# Stepwise mutation of a minibinder against a bacterial GCN5-related N-acetyltransferase

The target is a bacterial GCN5-related N-acetyltransferase with this sequence: MSQTATRKFTLDESKEFANAVEQKIAEFNWQQWEVSERLPLGLKLESETGELLAGFSARTFGNWLQIDNLWVSESLRGQSIGAQLLTEAESIAIERGCIYAILDTLNFQARPFYEARGYTLQWTQEAYPKTGCKYFMVKHLTE

The starting binder is a 76-residue minibinder: MKIYVVITEETKEAEISYWMSRYGSRLTPESQEELRQKIIDFGDEAIRQGKRAEREEYREFMKRAKEFLKRNARGF

Backbone model:
Amino acid sequence: MSQTATRKFTLDESKEFANAVEQKIAEFNWQQWEVSERLPLGLKLESETGELLAGFSARTFGNWLQIDNLWVSESLRGQSIGAQLLTEAESIAIERGCIYAILDTLNFQARPFYEARGYTLQWTQEAYPKTGCKYFMVKHLTE
Amino acid sequence: MKIYVVITEETKEAEISYWMSRYGSRLTPESQEELRQKIIDFGDEAIRQGKRAEREEYREFMKRAKEFLKRNARGF
Repeated sequence: MSQTATRKFTLDESKEFANAVEQKIAEFNWQQWEVSERLPLGLKLESETGELLAGFSARTFGNWLQIDNLWVSESLRGQSIGAQLLTEAESIAIERGCIYAILDTLNFQARPFYEARGYTLQWTQEAYPKTGCKYFMVKHLTE
Repeated sequence: MKIYVVITEETKEAEISYWMSRYGSRLTPESQEELRQKIIDFGDEAIRQGKRAEREEYREFMKRAKEFLKRNARGF
């Protein structure tokens, strides 16, 4: 009987495997990239007892500010705190050498807030997760 | 109310890695260590102050680090 060697693919759903694959890609990417570190950018507003009242989380990487989260507690209604956090983060990113900012936001979240502040829609991920969508938005920080 | 830059042990280490990987090869070993110590001193103080720095303090730190690079780094 002839023996045919075929490659067999197996399922591995472990976090350890996913991290190992991610590390292989990172090793290749870091050999190619002109920069070597993503730098966290976190801003917060706290009460006198240390309670988080508003927060912004992001990373800068070369020319880009990648915005992850912006949250303002309901007690600080009016969006001026959100705008202040965003403006400060953009300023720090410019000081770090960033030219652009990018984010994604859900259809029921904050697209109008970002549009009012110079972000433009680049792409819409439709049917996300099923009937909504995700907006990908960019701002040119130095303009 | 004041807006703070979040500073943790992790962000301190990321700052060190960032400045050294970007500019370290343009510095003598002595200047590398001096820059590293400036980053550590700022980060340690911010952590003592509640894992935070005022935005003006963070901007002054960045300005001083850039001025250090202007004086000590080749081709800055």

The site centers on a target strand running from G42 to E46, which pairs with the binder's first strand through backbone hydrogen bonds. Just before it, target residues S36, E37, L39 and P40 meet the binder's first helix. A target helix carrying E88, S91, I92, E95 and R96 faces the binder's third helix.

All structures and outcomes here come from a structure prediction model rather than from measurement, and real binding may differ. Each design adds one mutation to the parent sequence, meaning the best sequence so far, and is compared with it.

## V to L at position 6

Binder V6, in the first strand, forms a backbone hydrogen bond with target G42 and rests against G42, L43 and K44. Changing it to leucine is computed to be unfavorable, so valine stays. L6 keeps the hydrogen bond but loses target L43, and binder A14 parts from target P40. The longer side chain may fit poorly here, and leucine also suits a strand less well than the β-branched valine.

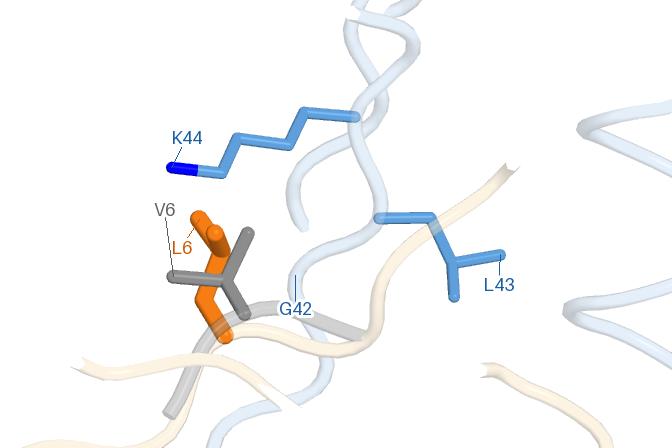
V to L at binder position 6, with the old side chain in gray, the new one in orange and target G42, L43 and K44 in blue. The close-ups each come from a single predicted structure, whose polar contacts are dashed; a bond that most other predictions lack is treated as absent in the text.

## Y to L at position 58

In the binder's third helix, Y58 lies against target I92 and hydrogen bonds to R96. Leucine is predicted to be neutral and is not kept. L58 has no stable contact with the target, but binder R55 now reaches target S91, I92 and E95, which may make up for the loss.

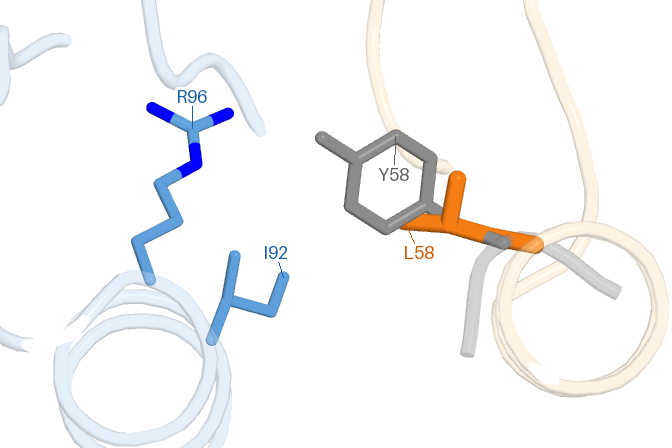
Y to L at binder position 58, beside target I92 and R96.

## I to T at position 3

Binder I3 sits in the N-terminal loop, touching target L43, Q84 and L85. With threonine, predicted affinity is about the same, and the parent sequence stands. T3 keeps the contact with target L85 and hydrogen bonds to E88, so a polar interaction seems to offset the reduced hydrophobic packing.

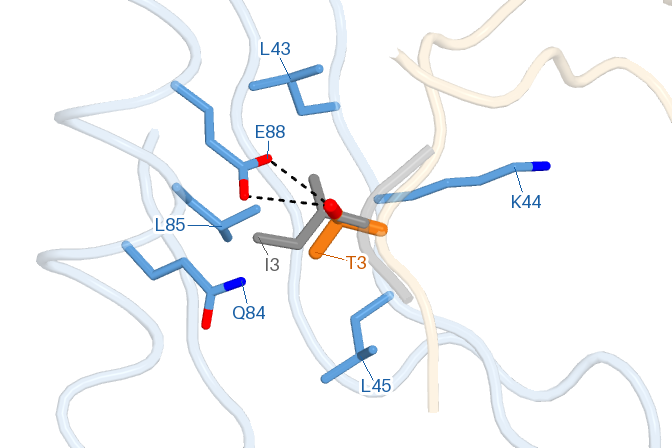
I to T at binder position 3, with target residues including L43, Q84, L85 and E88.

## I to W at position 3

This design replaces the same isoleucine, nestled against target L43, Q84 and L85, with tryptophan. The modelled interaction gets weaker, and I3 is retained. W3 touches target K44, L45, I81 and L85, while binder M1 loses target L76. The bulky ring probably displaces the end of the chain, a reminder that new contacts need not mean a better fit.

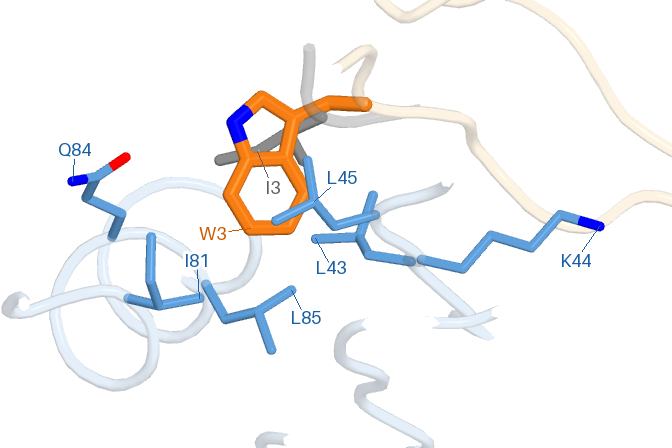
I to W at binder position 3, among target L43, K44, L45, I81, Q84 and L85.

## K to H at position 66

Binder K66, in the third helix, forms a salt bridge with target E95 and a hydrogen bond to its backbone. The calculation is indifferent to histidine here, so lysine remains. H66 holds neither interaction. They may be worth little because water competes well for charged groups at an interface's edge.

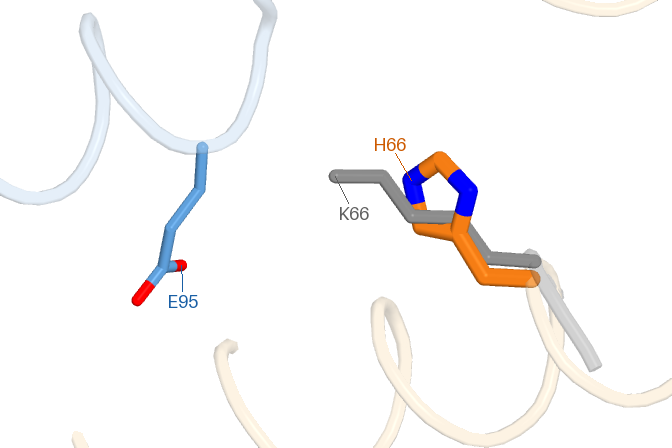
K to H at binder position 66, near target E95.

## S to R at position 17

S17, in the binder's first helix, touches target E37. Predicted affinity increases when it becomes arginine, and this design becomes the parent sequence. R17 still lies against E37 and adds a salt bridge to it, while binder R59 gains contact with target E95. The likely reason for the gain is that a long, positive side chain complements the acidic loop residue as serine cannot.

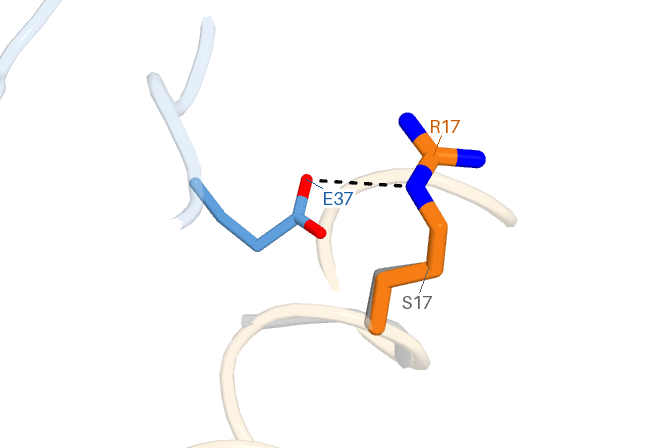
S to R at binder position 17, next to target E37.

## Y to W at position 18

In the new parent sequence, the neighboring binder residue Y18 contacts only target L39. Mutation to tryptophan is favored by the calculation and is carried forward with R17. W18 spans target E37, L39 and R96. Its broad ring plausibly covers the leucine together with the aliphatic stems of the charged residues, linking separate parts of the site.

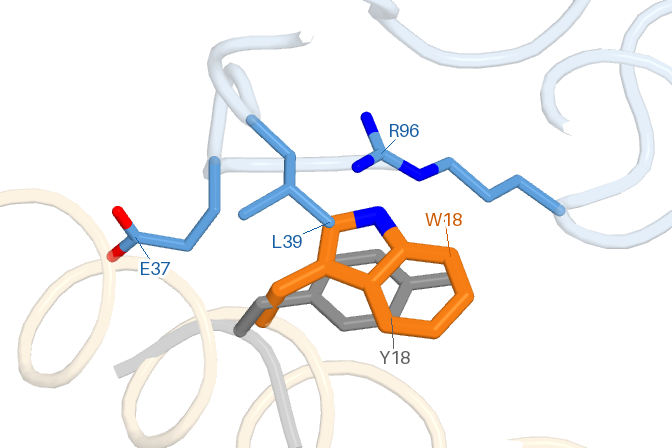
Y to W at binder position 18, with target E37, L39 and R96.

## W to F at position 18

Binder W18, lying across target E37, L39 and R96, is now changed to phenylalanine. This is predicted to be deleterious, so tryptophan stays. F18 reaches only L39, and binder A14 loses target P40, although binder S21 gains a hydrogen bond to target S36. Since tyrosine also trails tryptophan, ring size appears to matter more than aromatic character alone.

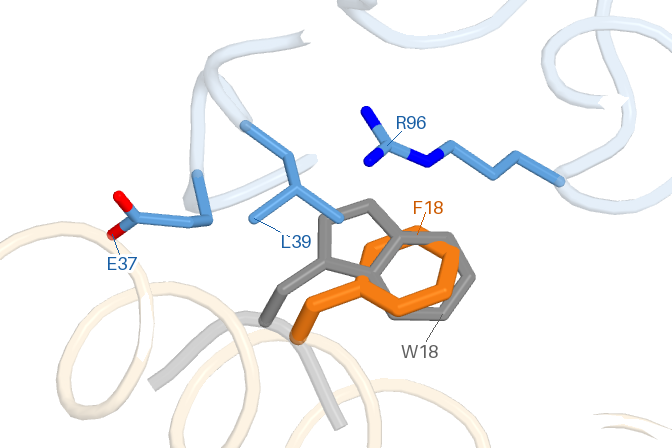
W to F at binder position 18, with target E37, L39 and R96.

## V to A at position 6

Binder V6 pairs with target G42 and also touches L43 and K44. Shortening it to alanine leaves the modelled interaction essentially unchanged, and valine is kept. A6 preserves the backbone hydrogen bond and loses target L43, just as leucine does. That loss is therefore unlikely to explain the leucine result, and excess bulk is the better guess.

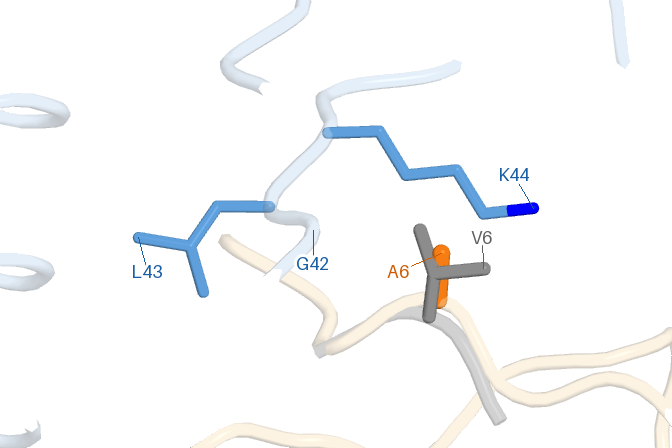
V to A at binder position 6, alongside target G42, L43 and K44.

## M to Q at position 62

M62, in the binder's third helix, leans on target E95. Glutamine is computed to be neutral and is not adopted. Q62 only grazes target E95 and R96, while binder R55 picks up target S91, I92 and E95. As at position 58, the arginine may compensate for a looser neighbor.

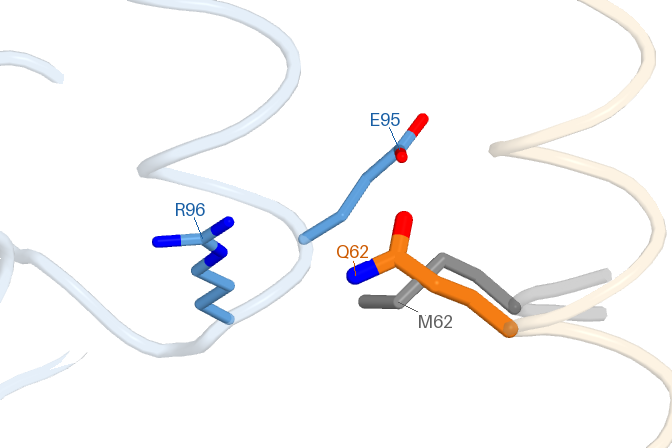
M to Q at binder position 62, near target E95 and R96.

## T to I at position 11

Binder T11 meets target P40 from early in the first helix. Isoleucine makes no clear difference to predicted affinity, so threonine remains. I11 touches the same proline, but binder A14 no longer does. The larger side chain may simply redistribute the packing around P40.

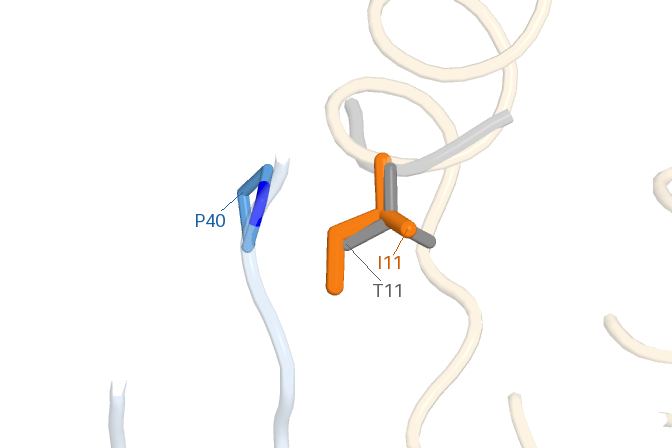
T to I at binder position 11, against target P40.

## M to L at position 20

Binder M20 belongs to the first helix and has no lasting contact with the target. Its mutation to leucine is predicted to be neutral, leaving the parent sequence as it is. L20 does not engage the target either, and one helix-friendly hydrophobic residue presumably serves as well as the other.

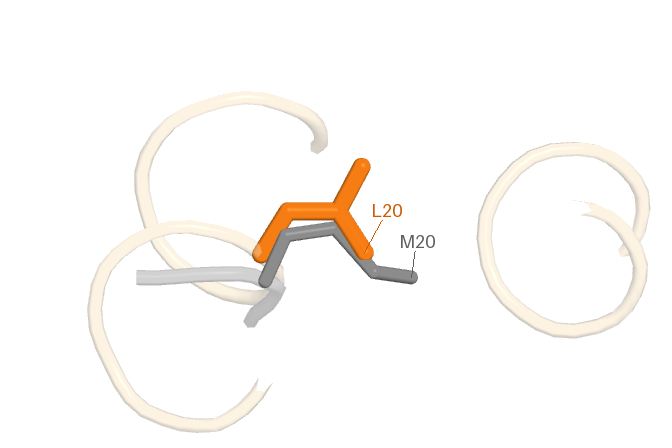
M to L at binder position 20, with no target residue close enough to be drawn.

## E to V at position 15

In the current parent sequence, binder E15 lies against target L39 and forms a salt bridge with R96. Predicted affinity decreases with valine, and glutamate is retained. V15 still touches L39 but cannot pair with the arginine, and binder W18 also loses target R96, among other shifts. The glutamate may both supply a complementary charge and hold R96 against the tryptophan. Valine's low helix propensity could add to the cost.

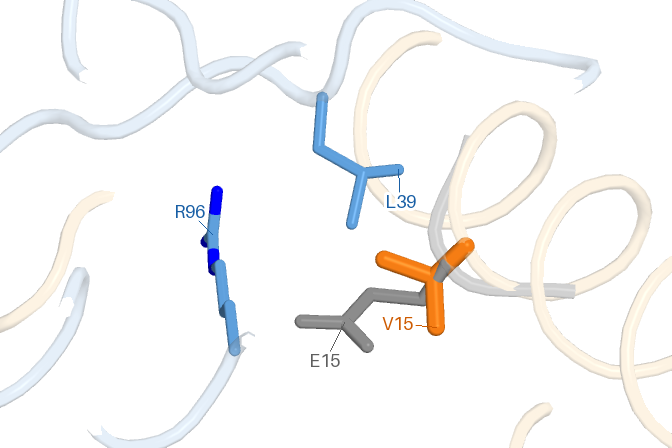
E to V at binder position 15, with target L39 and R96.

## K to I at position 38

Binder K38 sits in the second helix and makes no persistent contact with the target. Isoleucine is predicted to be beneficial, and it joins R17 and W18 in the parent sequence. I38 also stays off the target. Elsewhere, binder R55 gains a hydrogen bond to target S91, packing with I92 and a salt bridge with E95, while binder R59 loses its bond to S91.

The same R55 contacts appear in neutral designs, so they do not clearly explain the gain. An indirect effect on how the binder's helices pack is possible.

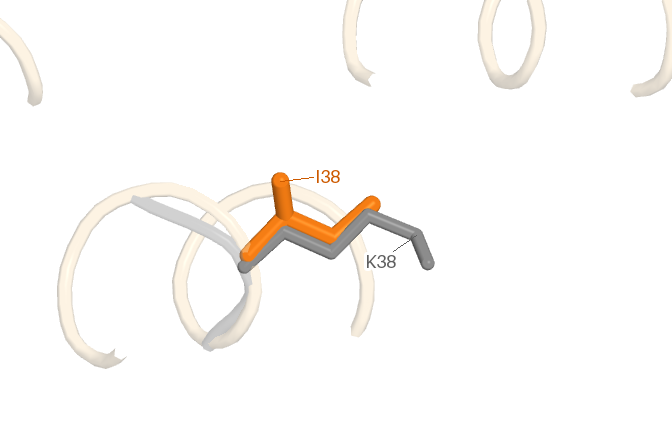
K to I at binder position 38, with no target residue near enough to be shown.

## T to V at position 11

This design swaps binder T11, which rests on target P40, for the similarly shaped valine. The modelled interaction is about as strong as before, and the mutation is not kept. V11 maintains the proline contact, while binder V6 loses target L43. Taken with the isoleucine result, this suggests that the threonine hydroxyl is dispensable and that extra hydrophobicity adds little.

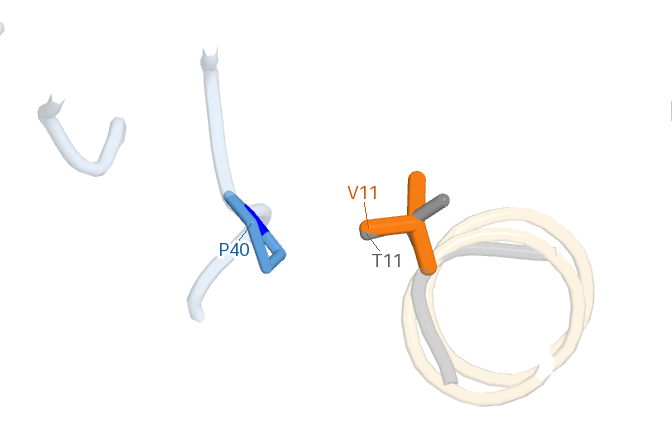
T to V at binder position 11, against target P40.

## S to N at position 21

Binder S21, in the first helix, only brushes target S36 and E37 in this parent sequence. Asparagine is disfavored by the calculation, so serine stays. N21 hydrogen bonds to target S36, but binder R22 loses its bond to the backbone of target R96. Binder R55 also lets go of target S91, and binder I3 of target L45. Making room for the new bond may shift the binder at the expense of other contacts.

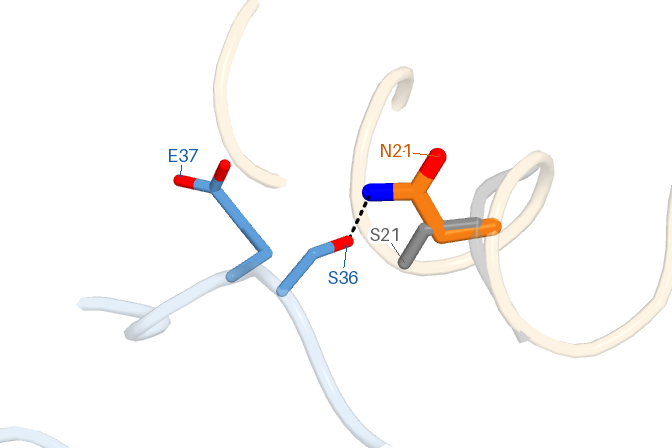
S to N at binder position 21, near target S36 and E37.

## A to V at position 14

A14, in the binder's first helix, sits against target P40. The modelled interaction gets weaker with valine, and alanine is retained. V14 touches target L39 as well as P40, while binder I3 loses target L45. A branched side chain probably crowds this close approach, and it is also less suited to a helix than alanine.

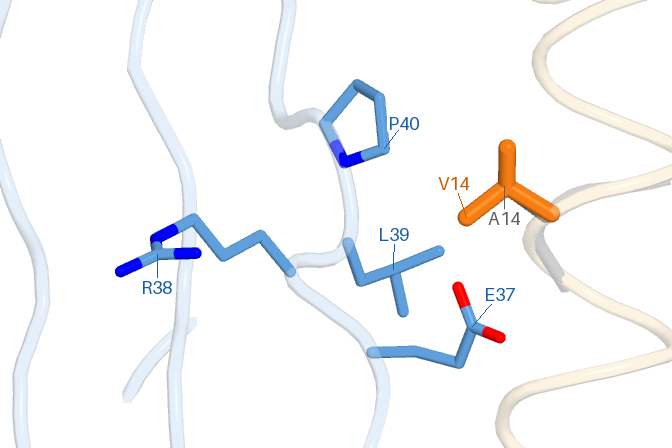
A to V at binder position 14, with target E37, R38, L39 and P40.

## W to F at position 18, with I38 present

Binder W18 still covers target E37, L39 and R96 in the parent sequence that carries I38. Phenylalanine in this background is computed to be unfavorable, and W18 remains. F18 again contacts only L39. This time no other contacts change, which strengthens the inference that tryptophan's reach to target E37 and R96 is what matters.

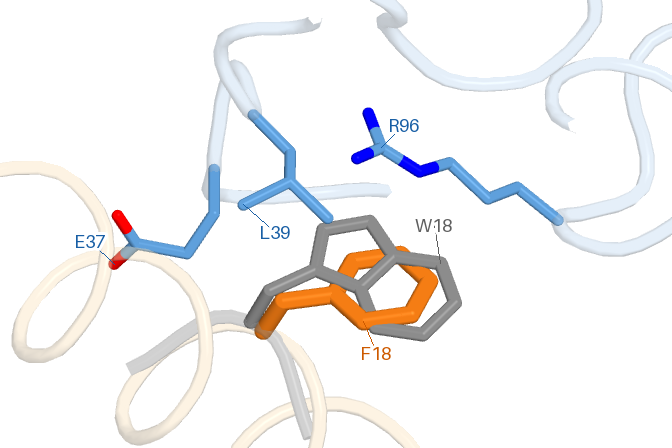
W to F at binder position 18, beside target E37, L39 and R96.

## V to A at position 5

Binder V5, in the first strand, presses against target L43. With alanine, predicted affinity decreases, so valine is kept. A5 scarcely reaches target G42 and L43. Binder I3 also loses target Q84, and binder R55 loses target S91 and I92, with binder R59 taking over the bond to S91. Valine likely fills a hydrophobic space that helps seat the binder against both the target's strand and its helix.

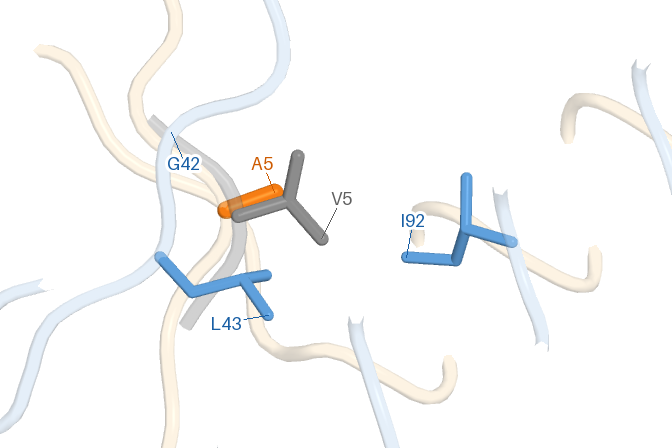
V to A at binder position 5, with target G42, L43 and I92.

## The resulting binder

The best design overall combines S to R at position 17, Y to W at position 18 and K to I at position 38. The calculation favors it over the start by a large margin, and its interface is predicted with confidence.

Its sequence is: MKIYVVITEETKEAEIRWWMSRYGSRLTPESQEELRQIIIDFGDEAIRQGKRAEREEYREFMKRAKEFLKRNARGF

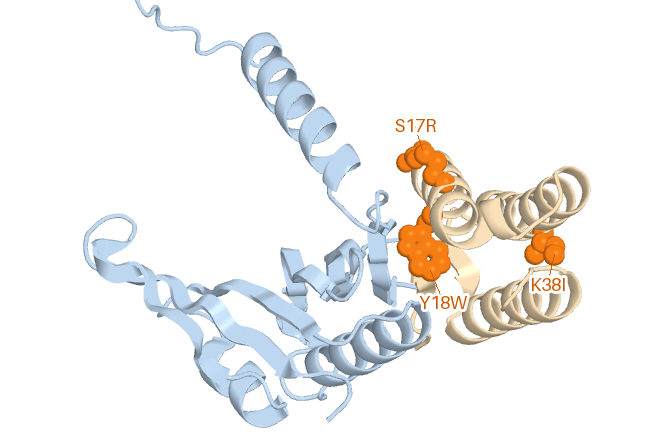
The whole final complex, with the target in pale blue, the binder in pale orange and the side chains that differ from the start as orange spheres.

## What this target wants from a binder

The predictions favor a binder strand whose backbone, at positions 4 and 6, pairs with target K44 and G42. Position 5 does better with valine than alanine against target L43. Position 6 accepts valine or alanine and position 3 isoleucine or threonine, but leucine at 6 and tryptophan at 3 are disfavored.

The clearest preferences lie in the binder's first helix. The calculation favors arginine at 17 to pair with target E37, tryptophan at 18 to span target E37, L39 and R96, and glutamate at 15 to pair with target R96. Positions 14 and 21 are best left small, as alanine and serine, while position 11 takes threonine, valine or isoleucine about equally.

The binder's third helix meets the target helix through R55, Y58, M62 and K66, and it tolerates the single mutations tried at 58, 62 and 66. Away from the interface, isoleucine is favored over lysine at binder position 38, for reasons the contacts leave open. The changes to avoid, according to the predictions, are smaller side chains at 5 and 18, valine in place of the charge at 15, and added bulk at 3, 6, 14 and 21, even where it brings a new contact.